Designing a minibinder against a JAB domain-containing protein

The target, a JAB domain-containing protein from Hyphomicrobiales: MIEPQLTFSVGRIAVQVAKEALATFAANRQLRFYQREAGGQLFARVRGNDWEIVTATGPRSRDRRGRFSFWPHRASEQKEIFEHHALGLDYVGDWHTHPEDAPKPSSDDLTSIGEIVRRSTHHLPGFLLLIVGRKPLPEGLWASFHSTGGKSSSAVFNPPRCSDVEATSPAQKV

The starting binder, 69 residues long: QEFTPEQVAAGDEFFFSYTPDNRPTAKEVIALLEKNNIEYERLPDGSIRLLPGGDEVTFNPSDLRPDDQ

A model of the two together, with the target as the first chain:
Amino acid sequence: MIEPQLTFSVGRIAVQVAKEALATFAANRQLRFYQREAGGQLFARVRGNDWEIVTATGPRSRDRRGRFSFWPHRASEQKEIFEHHALGLDYVGDWHTHPEDAPKPSSDDLTSIGEIVRRSTHHLPGFLLLIVGRKPLPEGLWASFHSTGGKSSSAVFNPPRCSDVEATSPAQKV
Amino acid sequence: QEFTPEQVAAGDEFFFSYTPDNRPTAKEVIALLEKNNIEYERLPDGSIRLLPGGDEVTFNPSDLRPDDQ
């Protein structure tokens, strides 16, 4: 079992991200103007609404990469899905980098994940989109969940608590 | 074959003001490169190849928004 280093929730899904996947994100951040987008697939151990992302694949040598775009090589993606399934890991979504401090999905990103959710054969309630920016995680991470019903939810990473403030009801910052 | 610290700073300041939904034009990129003495060549497909970075530092047409003046 890989010890989680980052956790968050999107909609009803509790996500844990293993250290190896976080290392892949950090190694591929676009910290210099000349670096291209990197990206790949997310593979998780899925137990109901508890998703443990064990591996983030990519980039692959046959991917087409620009500074603002990423077009994965589809045969390589399908091979990855096959190989990870044999290890008990499910495809649960995509990741890629943006040359932004705190990234947001582009209109193309939203269209792409929506098509994947609608057109893929799968047993999950939806897929994740993770976008890795220039700031260290979690501040440099965008995370959203895109359901088969067309709804989406996004995560907001709160800063670490420095003091306790008692509240009469729970509140969630956005 | 590497950028100077001044060239990196200028490139970073310029390019990180753009996003996937708001990309620079070729004209804007070339203006930055010329202002900062970064050697480049235009390729037949419209790509801009930065010479200090070698072949791996190329801005292809998908990195650019069209010049629409």
């Amino acid at each position: 079992m890989i010890e989680p280093q980052l956790t968050f929730s999107v909609g009803r899904i509790a996500v844990q991200v293993a250290k190896e996947a976080l290392a892949t994100f950090a190694a591929n951040r676009q910290l210099r103007f000349y670096q291209r987008e990197a990206g790949g697939q997310l593979f998780a151990r899925v137990r109901g609404n508890d998703w443990e992302i064990v591996t983030a694949t990519g980039p692959r040598s046959r991917d087409r990469r620009g500074r603002f775009s990423f077009w994965p090589h589809r045969a390589s993606e399908q091979k990855e899905i096959f190989e990870h399934h044999a290890l008990g890991l499910d495809y649960v979504g995509d990741w890629h980098t943006h040359p932004e401090d705190a990234p947001k999905p582009s209109s193309d990103d939203l269209t792409s994940i929506g098509e994947i959710v609608r057109r893929s054969t799968h047993h999950l309630p939806g897929f994740l989109l993770l976008i890795v920016g220039r700031k260290p995680l979690p501040e440099g991470l965008w995370a959203s969940f895109h359901s088969t019903g067309g709804k989406s939810s996004s995560a907001v990473f709160n800063p670490p608590r420095c003091s306790d403030v008692e509240a009469t009801s729970p509140a969630q910052k956005v | 074959q590497e950028f100077t610290p001044e060239q990196v700073a200028a490139g970073d300041e310029f390019f990180f003001s753009y996003t996937p939904d708001n990309r620079p034009t070729a004209k804007e990129v070339i203006a930055l490169l010329e202002k900062n003495n970064i050697e480049y060549e235009r390729l037949p497909d419209g790509s801009i190849r930065l010479l200090p970075g070698g072949d791996e530092v190329t801005f292809n047409p998908s990195d650019l928004r069209p010049d629409d003046q």

The site is mostly loops. One target stretch, Gln30 to Glu37, displays Arg32, Phe33 and Arg36. Another carries Arg67 and Phe68, and the site also takes in His98 to Glu100, Pro105 to Asp108, and Arg134. It offers aromatic rings to cover, several positive charges and backbone groups available for hydrogen bonds.

The starting binder lays its first helix against the target's Arg32 and Phe33. The loop after that helix reaches target Phe68 and Ser107, while a loop near the binder's C-terminus meets target Arg36 and Arg67. All structures and binding effects here are computed, not measured. Each mutant carries swaps in the binder and is compared with the baseline, the best design so far.

1. What does F15V/D21N do to the starting binder? Prediction: the mutant ranks better. In the first helix, Phe15 lies against target Phe33 and Arg67, whereas the smaller Val15 touches Phe33 and Phe68. In the following loop, Asn21 gives up the hydrogen bond from Asp21 to the target's Ser107 side chain, keeps the one to its backbone and adds one to the backbone of target Pro105. Neither swap is tested alone, and both enter the baseline.

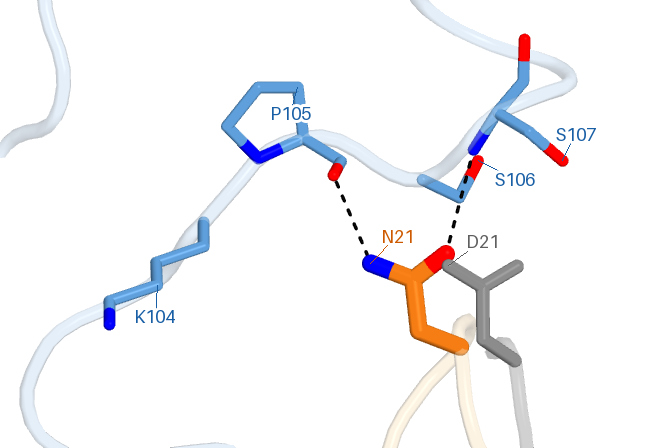
D21N beside target Pro105, Ser106 and Ser107, with the old side chain gray, the new one orange and target residues blue. These views use one predicted model apiece and draw its polar contacts as dashes; the text goes by what most predictions agree on, which may be fewer bonds.

2. How does V15G/R23L fare? Prediction: it ranks worse, and the binder sits in a different pose. Gly15 has no side chain to cover target Phe33 and Phe68, and its backbone bonds to target Ser112 instead. In the loop, Leu23 still touches target Phe68 but cannot reproduce the salt bridge from Arg23 to target Asp108. Lost packing, lost charge or a helix loosened by glycine could each contribute.

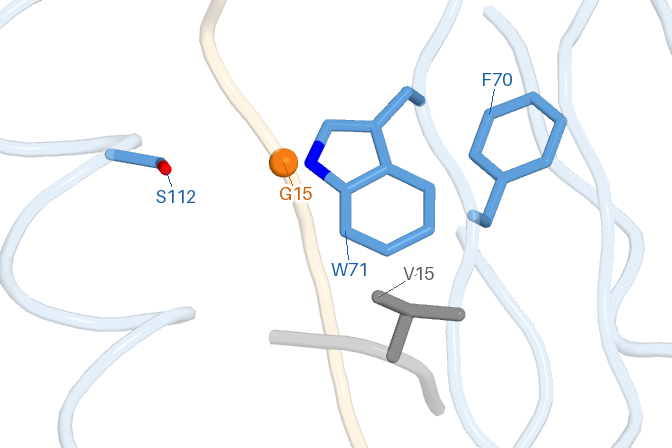
V15G near target Phe70, Trp71 and Ser112, with the old binder laid onto the new pose.

3. What follows from V8I/G11L, both in the first helix? Prediction: the effect is positive, and this mutant becomes the baseline. Gly11 hardly reaches target Phe33, while Leu11 rests against the ring. Position 8 shifts from target Arg32 to Phe33, which binder Val57 now touches too. Fuller burial of this ring is a plausible reason, though the credit cannot be divided between the swaps.

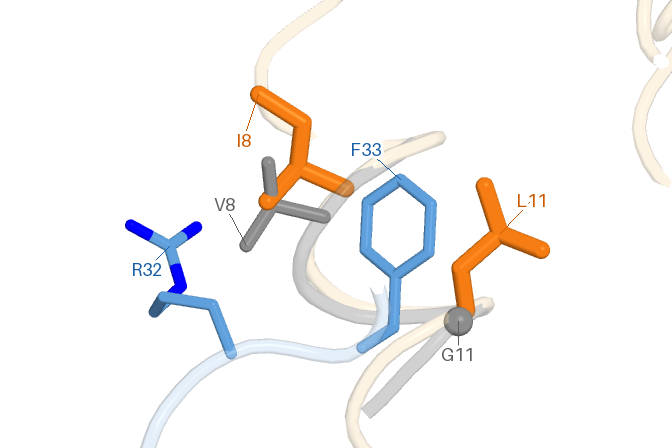
V8I/G11L with target Arg32 and Phe33.

4. What happens with N21D, which restores the starting residue? Prediction: modelled affinity rises, and Asp21 is carried forward. It retains the contact with target Ser106 and the bond to the Ser107 backbone, but drops the bond to target Pro105. Elsewhere, binder Ile8 moves to target Arg32, and the backbone of binder Asp55 bonds to target Arg36. The local contacts do not explain the gain, although a negative charge may suit the start of the target helix at Ser107. The result hints that F15V was the useful swap in the first mutant.

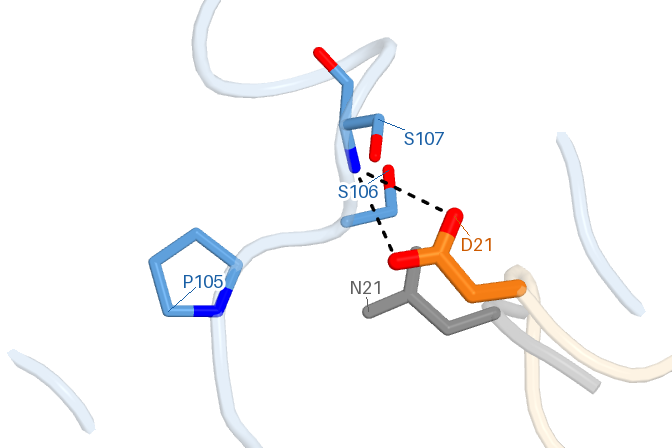
N21D with target Pro105, Ser106 and Ser107.

5. Where does L50P/D63G rank? Prediction: worse than the baseline. Asp63, in the binder's C-terminal loop, forms salt bridges with target Arg36 and Arg67 and bonds to the Arg67 backbone. Gly63 loses all of this and only grazes target Phe68. Pro50 gives up the faint contact of Leu50 with target Phe33 and may also disturb the binder's second strand, so either swap could be costly.

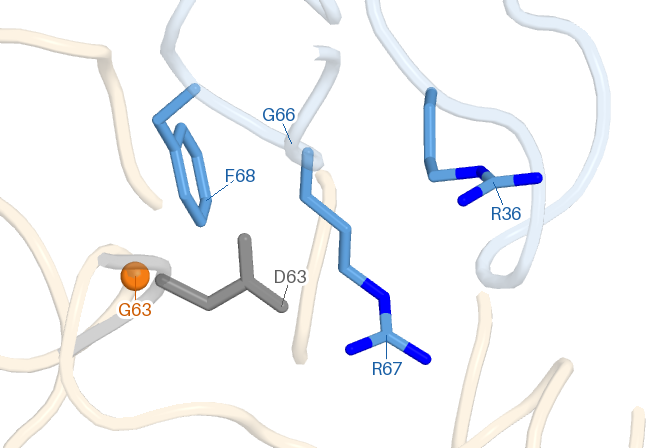
D63G with target Arg36, Arg67 and Phe68.

6. What is the effect of F16D in the first helix? Prediction: it is strongly negative. The binder's Phe16 ring nestles among target Gln30, Leu31, Arg32, Pro99 and Arg134. Asp16 reaches only Arg134, forming a salt bridge. That charge pair seems a poor exchange for broad packing across neighboring loops.

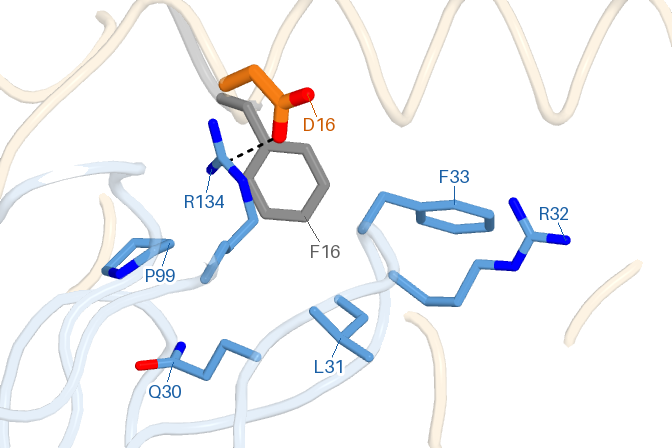
F16D among target Gln30, Leu31, Arg32, Pro99 and Arg134.

7. How does F16Y/V57L compare? Prediction: computed affinity falls. Tyr16 hydrogen-bonds to the backbone of target Leu31 and Arg32, but its packing shrinks to Leu31 and Arg134. Accommodating the hydroxyl may pull the ring from its seat. In the C-terminal loop, Leu57 still touches target Phe33 but lacks the backbone bond that Val57 makes to target Arg67, another possible cost.

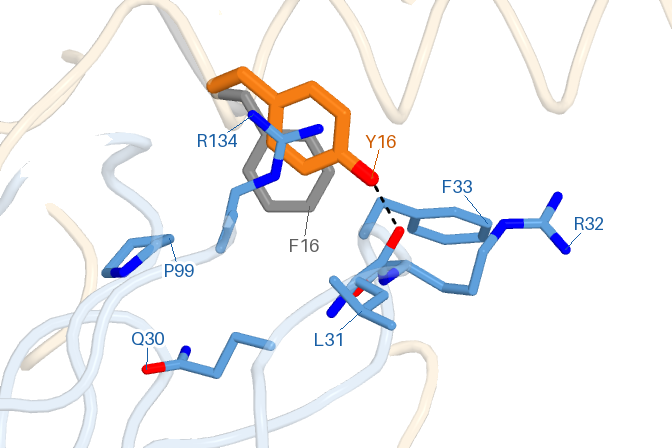
F16Y with target Leu31, Arg32, Pro99 and Arg134.

8. What comes of L50K/F59E? Prediction: the effect is negative. In the binder's loop, Phe59 lies along target Arg67, and Glu59 replaces that packing with a salt bridge. However, Lys50 on the strand brings a positive charge near the same arginine, and binder Asp63 loses its bridge to it. The mutant appears to trade one charge pair for another while adding repulsion.

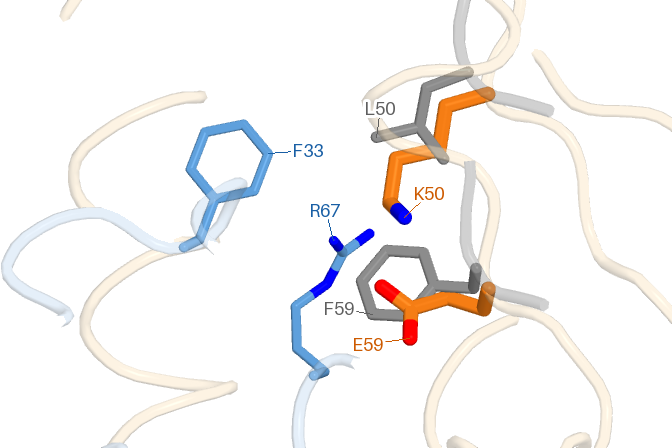
L50K/F59E with target Phe33 and Arg67.

9. Does L11W/L50Q change the ranking? Prediction: the mutant ranks worse. Trp11 touches target Phe33 as Leu11 does, while Gln50 makes no lasting contact with the target. A backbone bond to target Arg67 passes from binder Val57 to Glu56. These changes explain little, though the larger ring may fit less well, or Leu50 may help hold the binder's fold together.

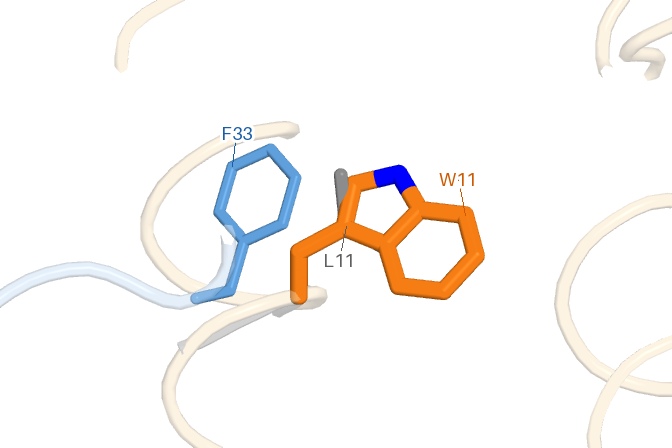
L11W beside target Phe33.

10. What about E56P/N60L in the C-terminal loop? Prediction: expected affinity falls. Glu56 leans on target Tyr34 and bonds through its backbone to target Arg36, and Pro56 does neither. Asn60 only brushes that arginine, whereas Leu60 meets target Gly66. Binder Asp55 and Val57 also lose their backbone bonds to the target, suggesting that the loop is reshaped, perhaps by the rigid proline.

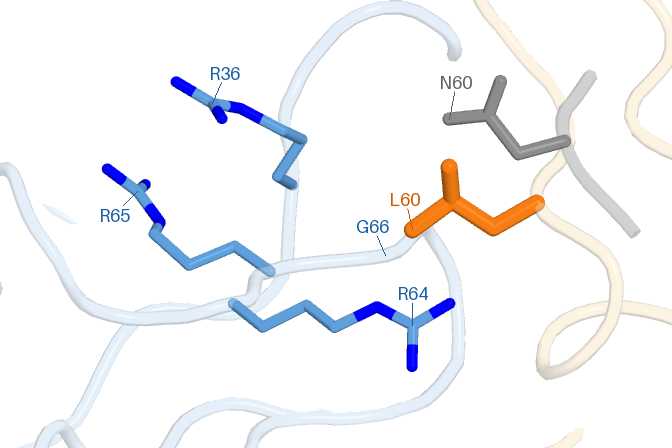
N60L with target Arg36, Arg65 and Gly66.

11. What does F3L do near the binder's N-terminus? Prediction: the ranking is essentially unchanged, and the baseline keeps Phe3. Either side chain rests on target Phe33, so an aromatic ring seems unnecessary here. Some contacts disappear elsewhere, including that of binder Ser62 with target Trp71, at no evident cost.

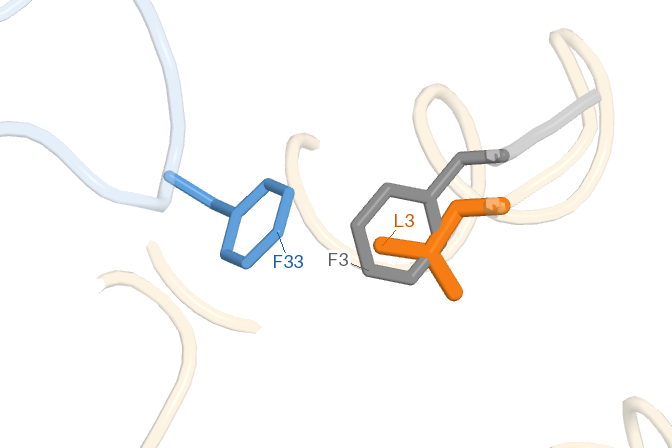
F3L beside target Phe33.

12. How does the binder respond to R23P? Prediction: it ranks far worse. In the loop after the first helix, Arg23 lies against target Phe68 and hydrogen-bonds to its backbone. The mutant cannot be placed reliably on the target, so its contacts are unknown. Proline removes the long, hydrogen-bonding side chain and restricts the backbone, which may distort this loop.

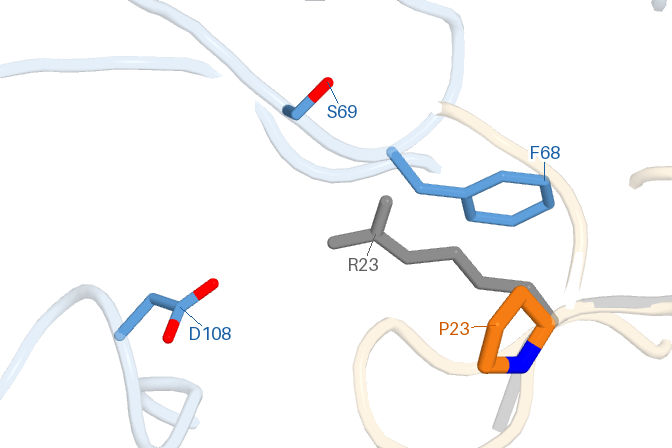
R23P near target Phe68, Ser69 and Asp108, with the mutant laid onto the baseline's pose.

13. Where does L11Y/F16W leave the design? Prediction: modelled affinity falls sharply. Tyr11 maintains contact with target Phe33, though binder Asp12 stops packing against that ring. Of the target residues around binder Phe16, Trp16 retains only Arg134. Tryptophan may be too large for this niche, but a cost from Tyr11 cannot be excluded.

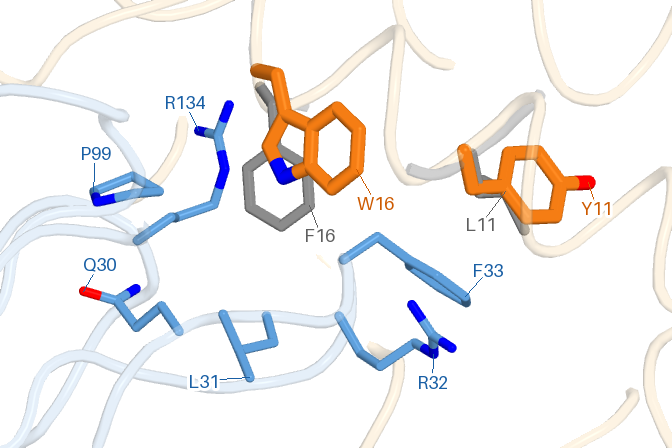
L11Y/F16W with target Leu31, Arg32, Phe33, Pro99 and Arg134.

14. What results from L11M/D63T? Prediction: a large negative effect. Met11, like Leu11, covers target Phe33. Thr63 merely skims target Gly66 to Ser69, without the salt bridges that Asp63 makes to target Arg36 and Arg67, and binder Asp55 and Val57 lose their backbone bonds to those arginines. As with D63G, the missing carboxylate is a likely cause, although neither mutant isolates it.

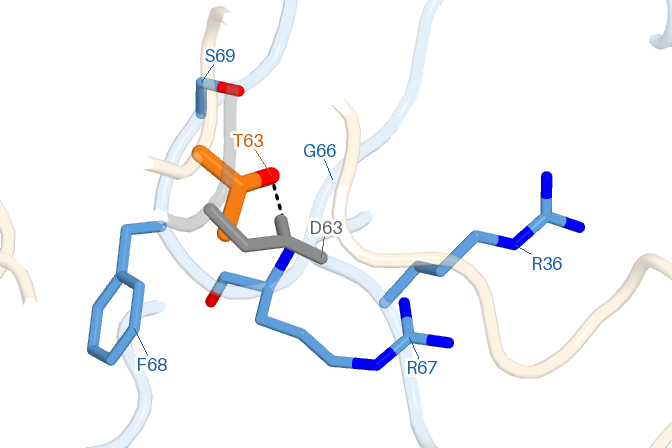
D63T with target Arg36 and Gly66 to Ser69.

15. How does V15I/D21Q perform? Prediction: it ranks worse. Ile15 preserves the contact of Val15 with target Phe33. Gln21, longer than Asp21 and uncharged, bonds to the backbone of target Lys104 and Pro105 instead of Ser107. Binder Ile8 and Asp12 also stop packing against target Arg32. The outcome fits a preference for aspartate at position 21, but the extra bulk at position 15 may matter too.

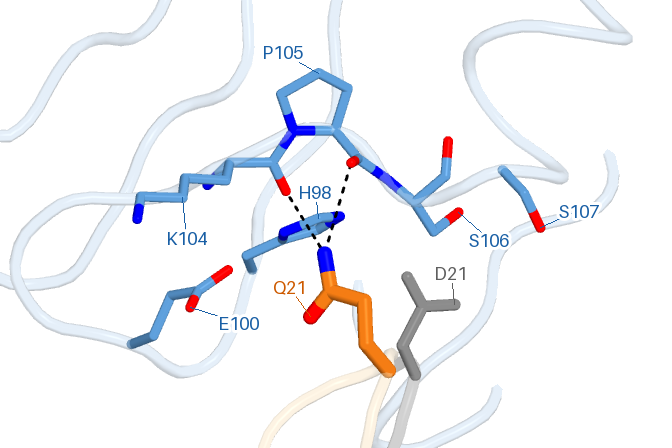
D21Q with target Lys104, Pro105, Ser106 and Ser107.

The best design overall is mutant 4, which differs from the start by V8I/G11L/F15V. It ranks far better than the starting binder, and its interface is predicted with confidence.

Its sequence: QEFTPEQIAALDEFVFSYTPDNRPTAKEVIALLEKNNIEYERLPDGSIRLLPGGDEVTFNPSDLRPDDQ

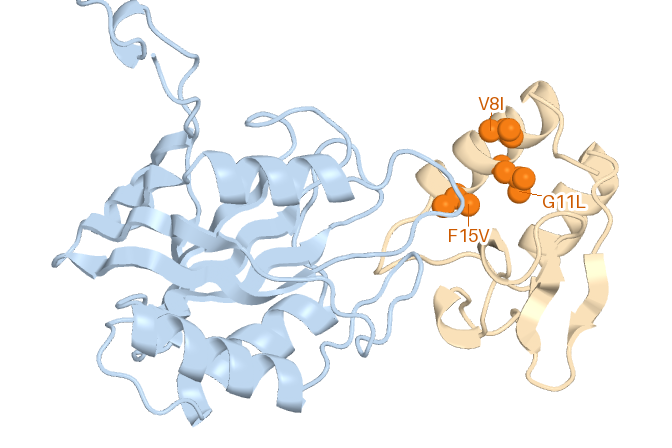
The final complex, with the target pale blue, the binder pale orange and the V8I/G11L/F15V side chains as orange spheres.

What does this target want from a binder? The predictions favor nonpolar cover for target Phe33, supplied by binder Leu11, Val15, Val57 and either phenylalanine or leucine at position 3. Beside these, binder Ile8 and Asp12 meet target Arg32 through packing and a salt bridge. At binder position 16 they favor phenylalanine, which packs more widely than the aspartate, tyrosine or tryptophan tried there.

In the binder's loops, the predictions favor Asp21 at the backbone of target Ser107, Arg23 against target Phe68, and Asp63 paired with target Arg36 and Arg67. The backbone of binder residues 55 to 58 engages the same arginines. Aspartate at position 16 and proline at position 23 are the clearest things to avoid. Paired swaps argue more tentatively against removing the charge at 63, replacing Leu50, or placing a large ring at 11, glycine at 15 or proline at 56. In these models, a new hydrogen bond or salt bridge is no assurance of a gain when existing packing is lost.